# A minibinder against scyllo-inositol 2-dehydrogenase IolU

The target was scyllo-inositol 2-dehydrogenase (NADP(+)) IolU, from Bacillota.

Target sequence: MGDLKIIECNYSQYSSRYDAFKNGEVLPAFSPKAGGGALMDINIYNIHFVVGILGRPDSVKYLANVERGIDTSGILLLDYPGCKVVCIGAKDSAAPIRSLIQGDKGSVVLNGPPNLCDSFVVNMNGQTSQAMDKKVHPHRMYEEFREFAGMIEAKDFAKAKEMLEQSQVVMEIAEEALAGAGIVLG

Starting binder sequence: MKSIYANFLAFFKDYMEKDTPEIRELFKKFIDLLKEFMKNGDEKERKAARRLYKFFKRRYPRYF

This is the structural model for those sequences.
């Protein structure tokens, strides 16, 4: 792929709970008090994916469709040195769910949610040493569940520490995004 | 790629909707692990663990 230039993630899935929300009900998925909303409930998977590739961004900007204090969809912009990222998450609309990674020597399309089975296909143009195939598969979610459960059961603090540090970066991005959009959870 | 697998927040969001006895028990042990980091972790680990603890208590209060 060469040097990464653009990453675009779209995780947009119409929620039946949005129908209830439009009719005046506030279920946990759309409740500020429950920590809901499109960013925390669906776009967070895009954020995890990007942070796993690029780490902590230089800046965060979130443009949200806000209804009754909660985001029903939004566009998150993450700024990295030399690489720009857009993460789209929606619960009030739908679109093909996929991610696009663009480099100066090639690109990759990842179909489906980045969190499903925590695997995806990565193909790079050019040299064979750049190619790595991973598939998103339902049985792989079970294997990943067992590995995570094993870490917790065994109290594998070294692995848990690594995961905790990554979660902190993701949470800081989310908190900055929500604050910039005037959304208060809690 | 590893971030989704390695991230406690994303993992439990995937599995909490299933609400099985196995997932409830694992979640309780996960909360105990967070408490361990809040007690014995370095400054960064304690701060991160407190953030996750507060989020999960807000989102899934039934399991606390």
């Amino acid at each position: 792929m060469g040097d990464l230039k653009i990453i675009e993630c779209n995780y947009s899935q119409y929620s039946s709970r949005y129908d209830a929300f439009k009719n005046g009900e506030v279920l946990p998925a759309f409740s500020p008090k429950a920590g809901g909303g499109a960013l925390m409930d669906i776009n967070i998977y895009n954020i995890h994916f990007v942070v796993g590739i690029l780490g902590r961004p230089d800046s965060v900007k979130y443009l949200a469709n806000v209804e009754r204090g909660i985001d029903t969809s939004g566009i998150l912009l993450l700024d990295y040195p030399g690489c720009k990222v857009v993460c789209i998450g929606a619960k009030d609309s739908a679109a093909p769910i996929r991610s696009l990674i663009q480099g100066d020597k090639g690109s990759v399309v990842l179909n489906g949610p980045p969190n499903l089975c925590d695997s995806f296909v990565v193909n790079m143009n050019g040299q064979t040493s750049q190619a790595m195939d991973k598939k998103v598969h339902p049985h792989r979610m079970y294997e990943e569940f067992r590995e995570f459960a094993g870490m917790i059961e065994a109290k594998d603090f070294a692995k848990a520490k690594e995961m905790l540090e990554q979660s902190q970066v993701v949470m800081e991005i989310a908190e900055e995004a929500l604050a910039g959009a005037g959304i208060v959870l809690g | 790629m590893k971030s989704i697998y390695a991230n406690f927040l994303a993992f439990f969001k995937d599995y909490m909707e299933k609400d099985t006895p196995e997932i409830r028990e694992l979640f309780k042990k996960f909360i105990d692990l967070l408490k361990e980091f809040m007690k014995n972790g370095d400054e960064k680990e304690r701060k991160a663990a407190r953030r996750l603890y507060k989020f999960f208590k807000r989102r899934y209060p039934r399991y606390f």

All structures and binding effects described here were predicted by computation, and none was measured experimentally.

## The binder's helices against target residues 141 to 168

The first variant combined K to R at position 29 with A to L at position 48, and was strongly disfavored by the calculation. In the parent, binder K29 formed a salt bridge with target E153, and binder A48 sat against target L164 and Q168. The variant could not be placed reliably on the target. Leucine may have crowded a tight spot, but neither mutation was tested alone.

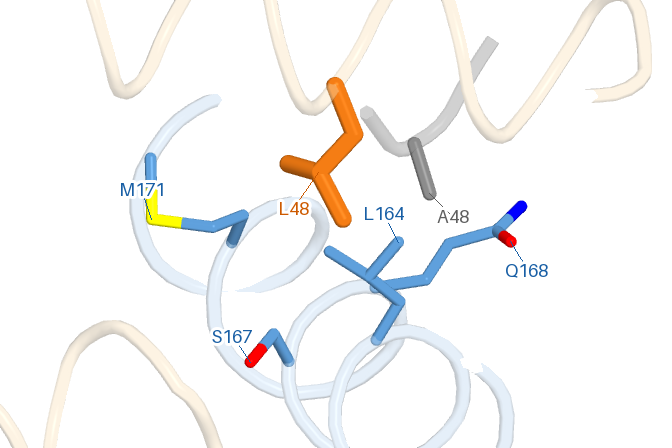
A to L at position 48 near target L164, S167, Q168 and M171, with the old side chain gray, the new one orange and the target blue. Here and below, any dashes link polar atoms that lie close in one sampled model; the discussion ignores those that don't recur across predictions.

Mutating S to D at position 3, Y to F at position 15 and I to F at position 23 was predicted to be neutral. The binder shifted, and its D3 lacked the hydrogen bond from S3 to the backbone of target G52. Binder F15 gave up tyrosine's hydrogen bond to the backbone of target M141 but lay against M141 and F145, while binder F23 kept the contact with F145. The parent was retained.

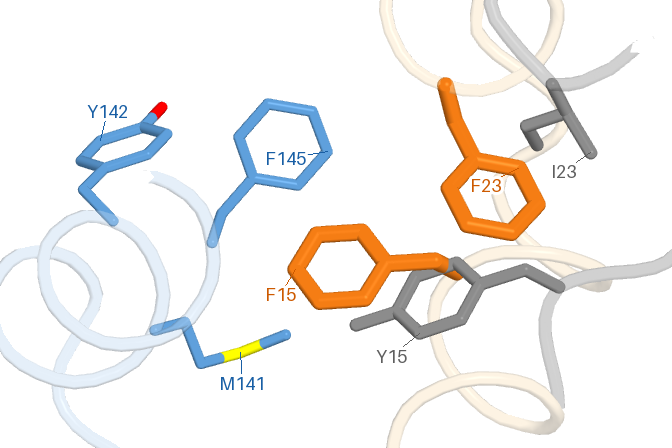
Y to F at position 15 and I to F at position 23, near target M141, Y142 and F145.

Y to F at position 15, together with I to T at position 23 and E to P at position 45, also left predicted binding about unchanged. Binder T23 only grazed target F145, and binder P45 touched target K161 without the former salt bridge. Losing glutamate also removed a like charge near target E165, which may have compensated. These mutations were not kept.

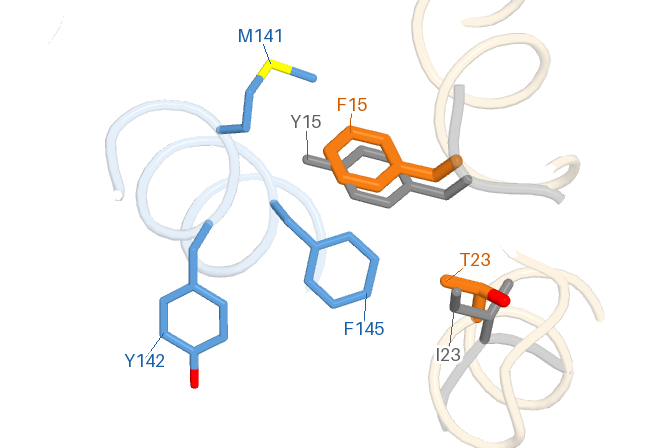
Y to F at position 15 and I to T at position 23, near target M141, Y142 and F145.

## The target loop at residues 32 to 35 and the binder's termini

A to M at position 6 and R to M at position 58 were together predicted to improve binding, and this variant became the parent. Binder M6 only brushed target K159 and M163. Binder M58 kept arginine's contacts with target K33, A34 and G186 and added G35 and L185, while binder F55 also reached G35. An uncharged, flexible side chain plausibly suited this patch, with its leucine and positively charged lysine.

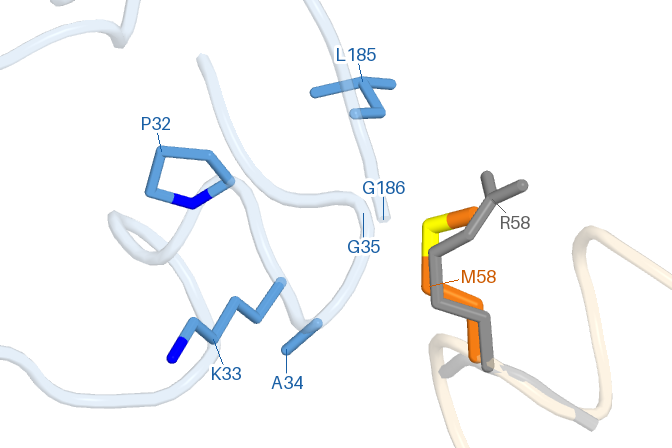
R to M at position 58, near target P32, K33, A34, G35, L185 and G186.

The model judged a variant with E to D at position 36 and R to L at position 59 less likely to bind, so it was dropped. Binder D36 kept a salt bridge to target K155 but no longer packed against it. Binder L59 touched target G35, losing arginine's contact with P28 and its salt bridge to D41. Leaving that aspartate without its partner may have contributed.

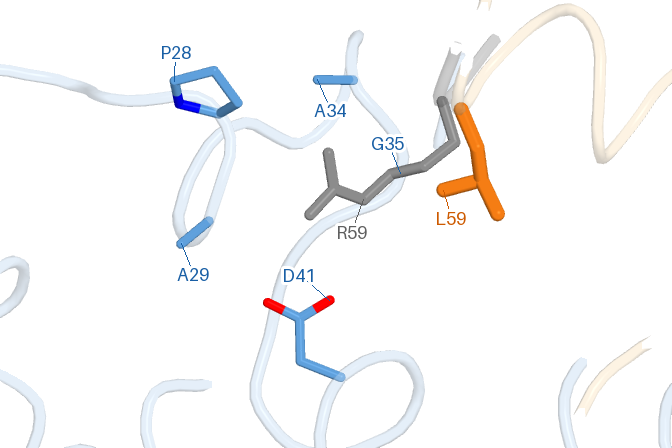
R to L at position 59, near target P28, A29, A34, G35 and D41.

K to N at position 2 was computed to be neutral and was not carried forward. Neither polar side chain made lasting contact with the target.

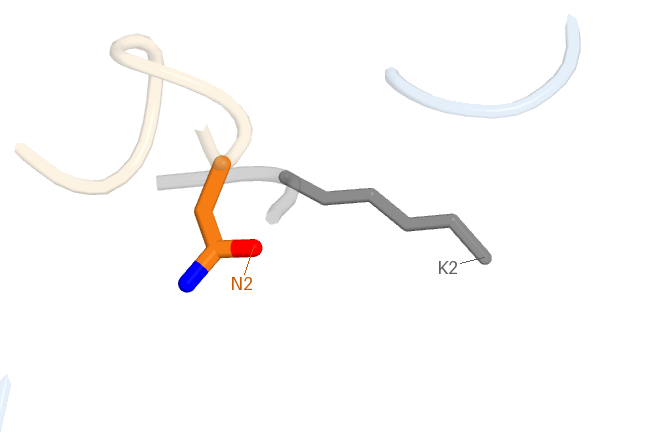
K to N at position 2, with the old binder overlaid on the new pose and no target residue close enough to draw.

## The target helix from L164 to E175

K to G at position 13, E to R at position 36 and A to V at position 48 were jointly predicted to be deleterious, and the parent stood. Binder G13 lost lysine's contact with target D41, and glycine tends to destabilize helices. Binder R36 lay against target F157 but could not form the salt bridge to K155. Binder V48 touched the same target residues as alanine, L164 and Q168. Binder F8, F12 and F30 lost contacts with target M151 or I152, suggesting a looser hydrophobic center.

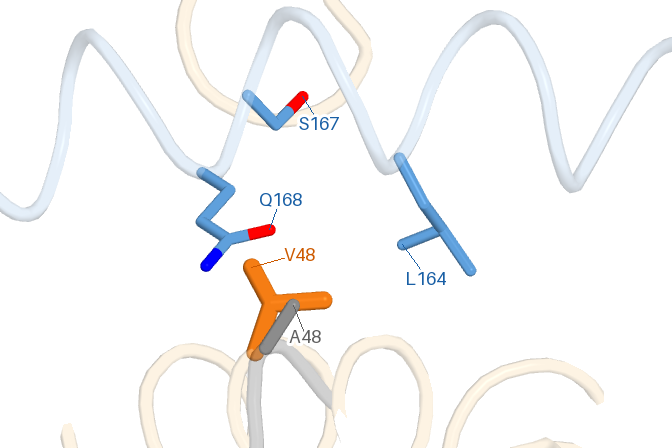
A to V at position 48, near target L164, S167 and Q168.

The calculation neither favored nor disfavored K to Q at position 44, and the mutation was set aside. Binder Q44 hydrogen-bonded to target Q168, which lysine had scarcely reached. A new hydrogen bond can bring little when water would serve both partners equally well.

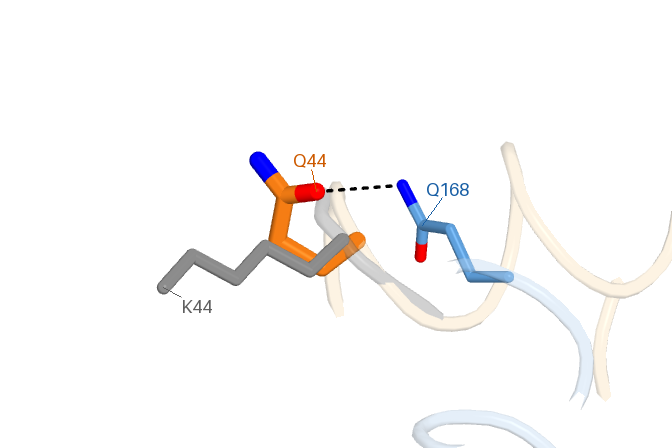
K to Q at position 44, near target Q168.

Combining K to A at position 29, F to M at position 30 and L to Y at position 52 was predicted to impair binding. Binder A29 made little contact, and binder M30 still touched target I152. Binder Y52 added a hydrogen bond to the backbone of target S167 and reached M171, but binder L9 lost M171 and binder F12 lost I152. The larger ring may have displaced its neighbors, though its effect was not isolated. The parent remained.

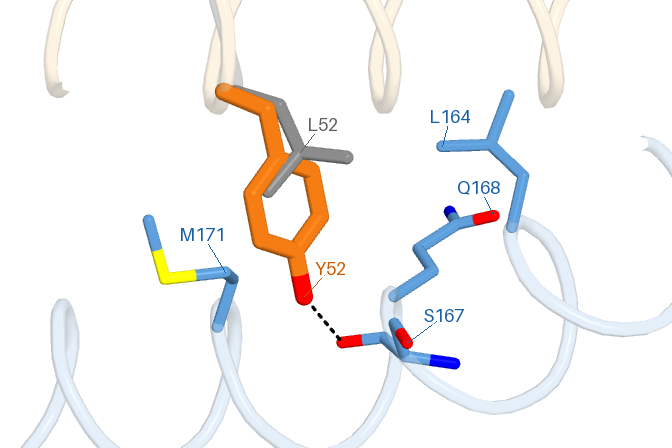
L to Y at position 52, near target L164, S167, Q168 and M171.

K to F at position 2, M to N at position 6 and R to T at position 51 were computed to be favorable together, giving a new parent. Binder F2 settled against target F49, G52 and I53, offering a nonpolar ring to a nonpolar surface. Binder N6 hydrogen-bonded to target H48. Binder T51 exchanged arginine's salt bridges with target E172 and E175 for a hydrogen bond to Q168 and contact with M171. The gain could not be assigned to any one mutation.

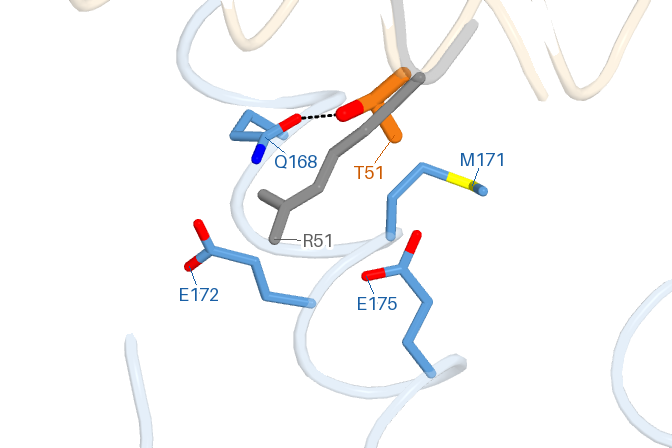
R to T at position 51, near target Q168, M171, E172 and E175.

## The patch around target K33 and L185

Reverting M to R at position 58 was disfavored by the calculation, so methionine stayed. Binder R58 still touched target K33, A34 and G186 but lost G35 and L185. As a single mutation, this supported a role for M58 in the earlier gain.

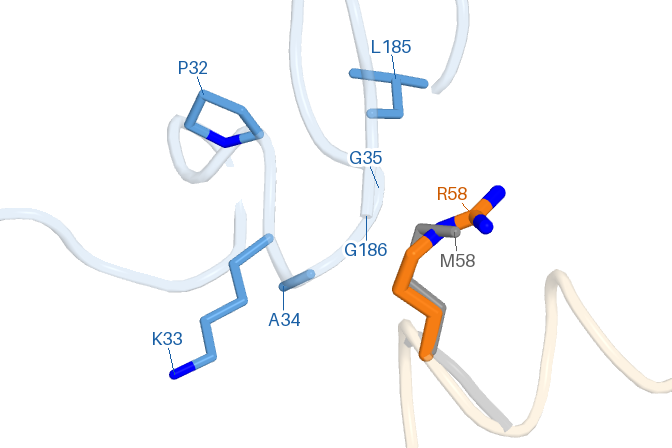
M to R at position 58, near target P32, K33, A34, G35, L185 and G186.

M to L at position 58 was predicted to be neutral and was not adopted. Binder L58 kept only target L185 and G186, so the contacts with K33, A34 and G35 appeared dispensable. Methionine and leucine both reached L185 and carried no charge, either of which could explain their predicted advantage over arginine.

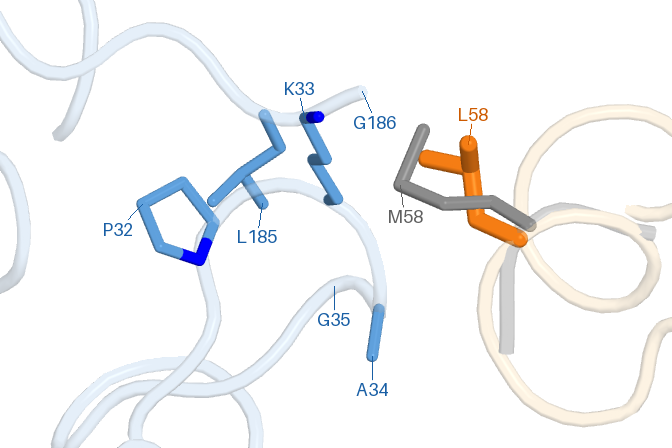
M to L at position 58, near target P32, K33, A34, G35, L185 and G186.

## The target helix from M40 to H48 and the interface rim

With K to L at position 13, the design was more likely to bind, by the model, and became the parent. Binder K13 had touched target D41 and Y45 and hydrogen-bonded to the backbone of D41. Binder L13 instead rested on target I44, while binder Y5 gained contacts with target H48 and N115. Leucine probably suited the hydrophobic I44 better and, unlike the glycine tried earlier, supplied a helix-favoring side chain.

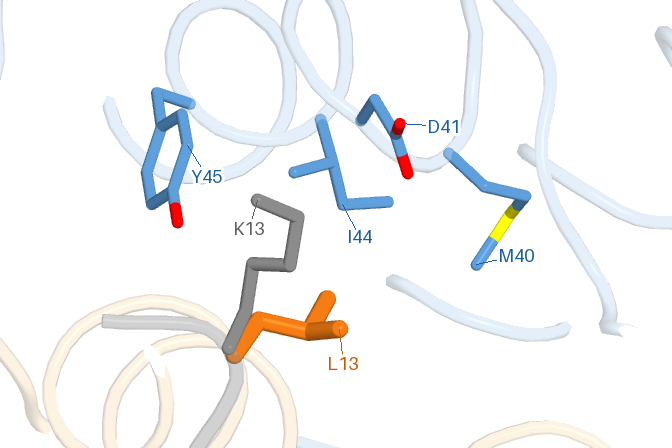
K to L at position 13, near target M40, D41, I44 and Y45.

N to T at position 6, E to I at position 36 and F to L at position 55 were computed to be unfavorable in combination and were discarded. Binder T6 only skimmed target Q166, against which N6 had come to rest. Binder I36 touched target K155 and F157 but lost the salt bridge. The smaller binder L55 kept target M40 and M171 but no longer reached G35. Any of these losses could have mattered.

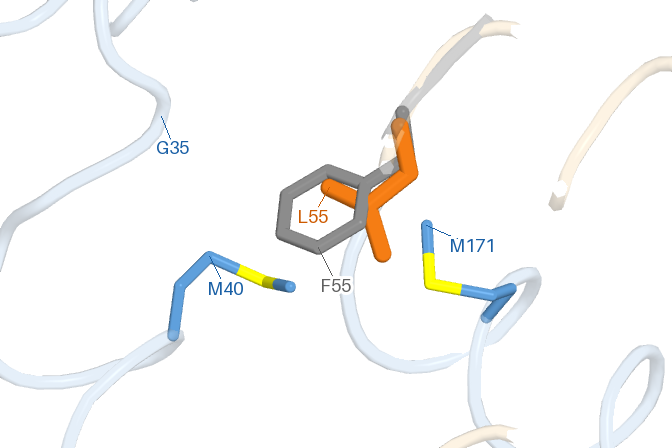
F to L at position 55, near target G35, M40 and M171.

S to N at position 3, F to D at position 30 and E to D at position 36 were predicted to impair binding severely, and the parent was kept. Binder N3, like serine, hardly touched target E144. Binder D36 lost the salt bridge to target K155, and binder D30 nearly lost contact with target I152. Placing a charge in that hydrophobic position was the likeliest cause, although it was not tested separately.

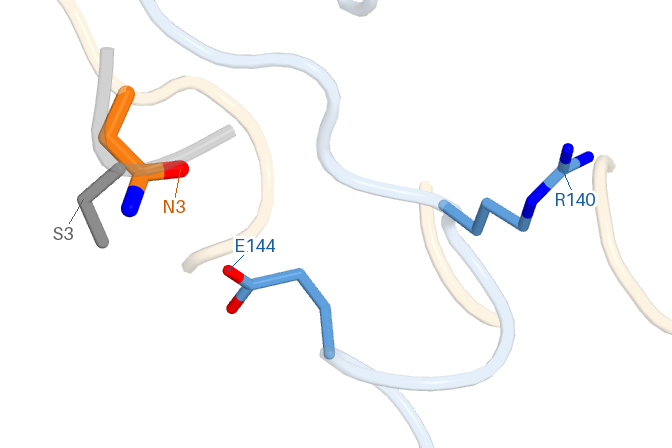
S to N at position 3, near target R140 and E144.

## The whole interface

The best design was the variant that introduced L13, and the calculation strongly favored it over the start. It also carried F2, N6, T51 and M58, although the target contacts of F2 did not persist in its confidently predicted interface.

Final binder sequence: MFSIYNNFLAFFLDYMEKDTPEIRELFKKFIDLLKEFMKNGDEKERKAARTLYKFFKMRYPRYF

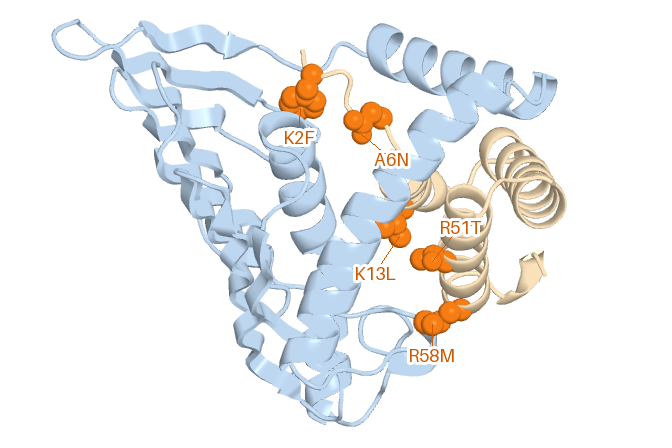
The final complex, with the target pale blue, the binder pale orange and side chains differing from the start as orange spheres.

The predictions favored a broad hydrophobic center. Binder F8, F11, F12, L26, F30, L33 and F37 covered the target surface around F145, F148, I152, F157 and L164, while binder L9, L52 and F55 lay around I44, S167 and M171. Most of these positions were never varied, so their importance was inferred from contacts.

The clearest predicted preferences were for leucine over lysine at binder position 13, beside target I44, and for methionine or leucine over arginine at position 58, beside target L185. Combined mutations more tentatively supported a small residue at binder position 48, E36 opposite target K155 and R59 opposite target D41. They also argued against glycine at position 13, tyrosine at position 52 and especially a charge at position 30.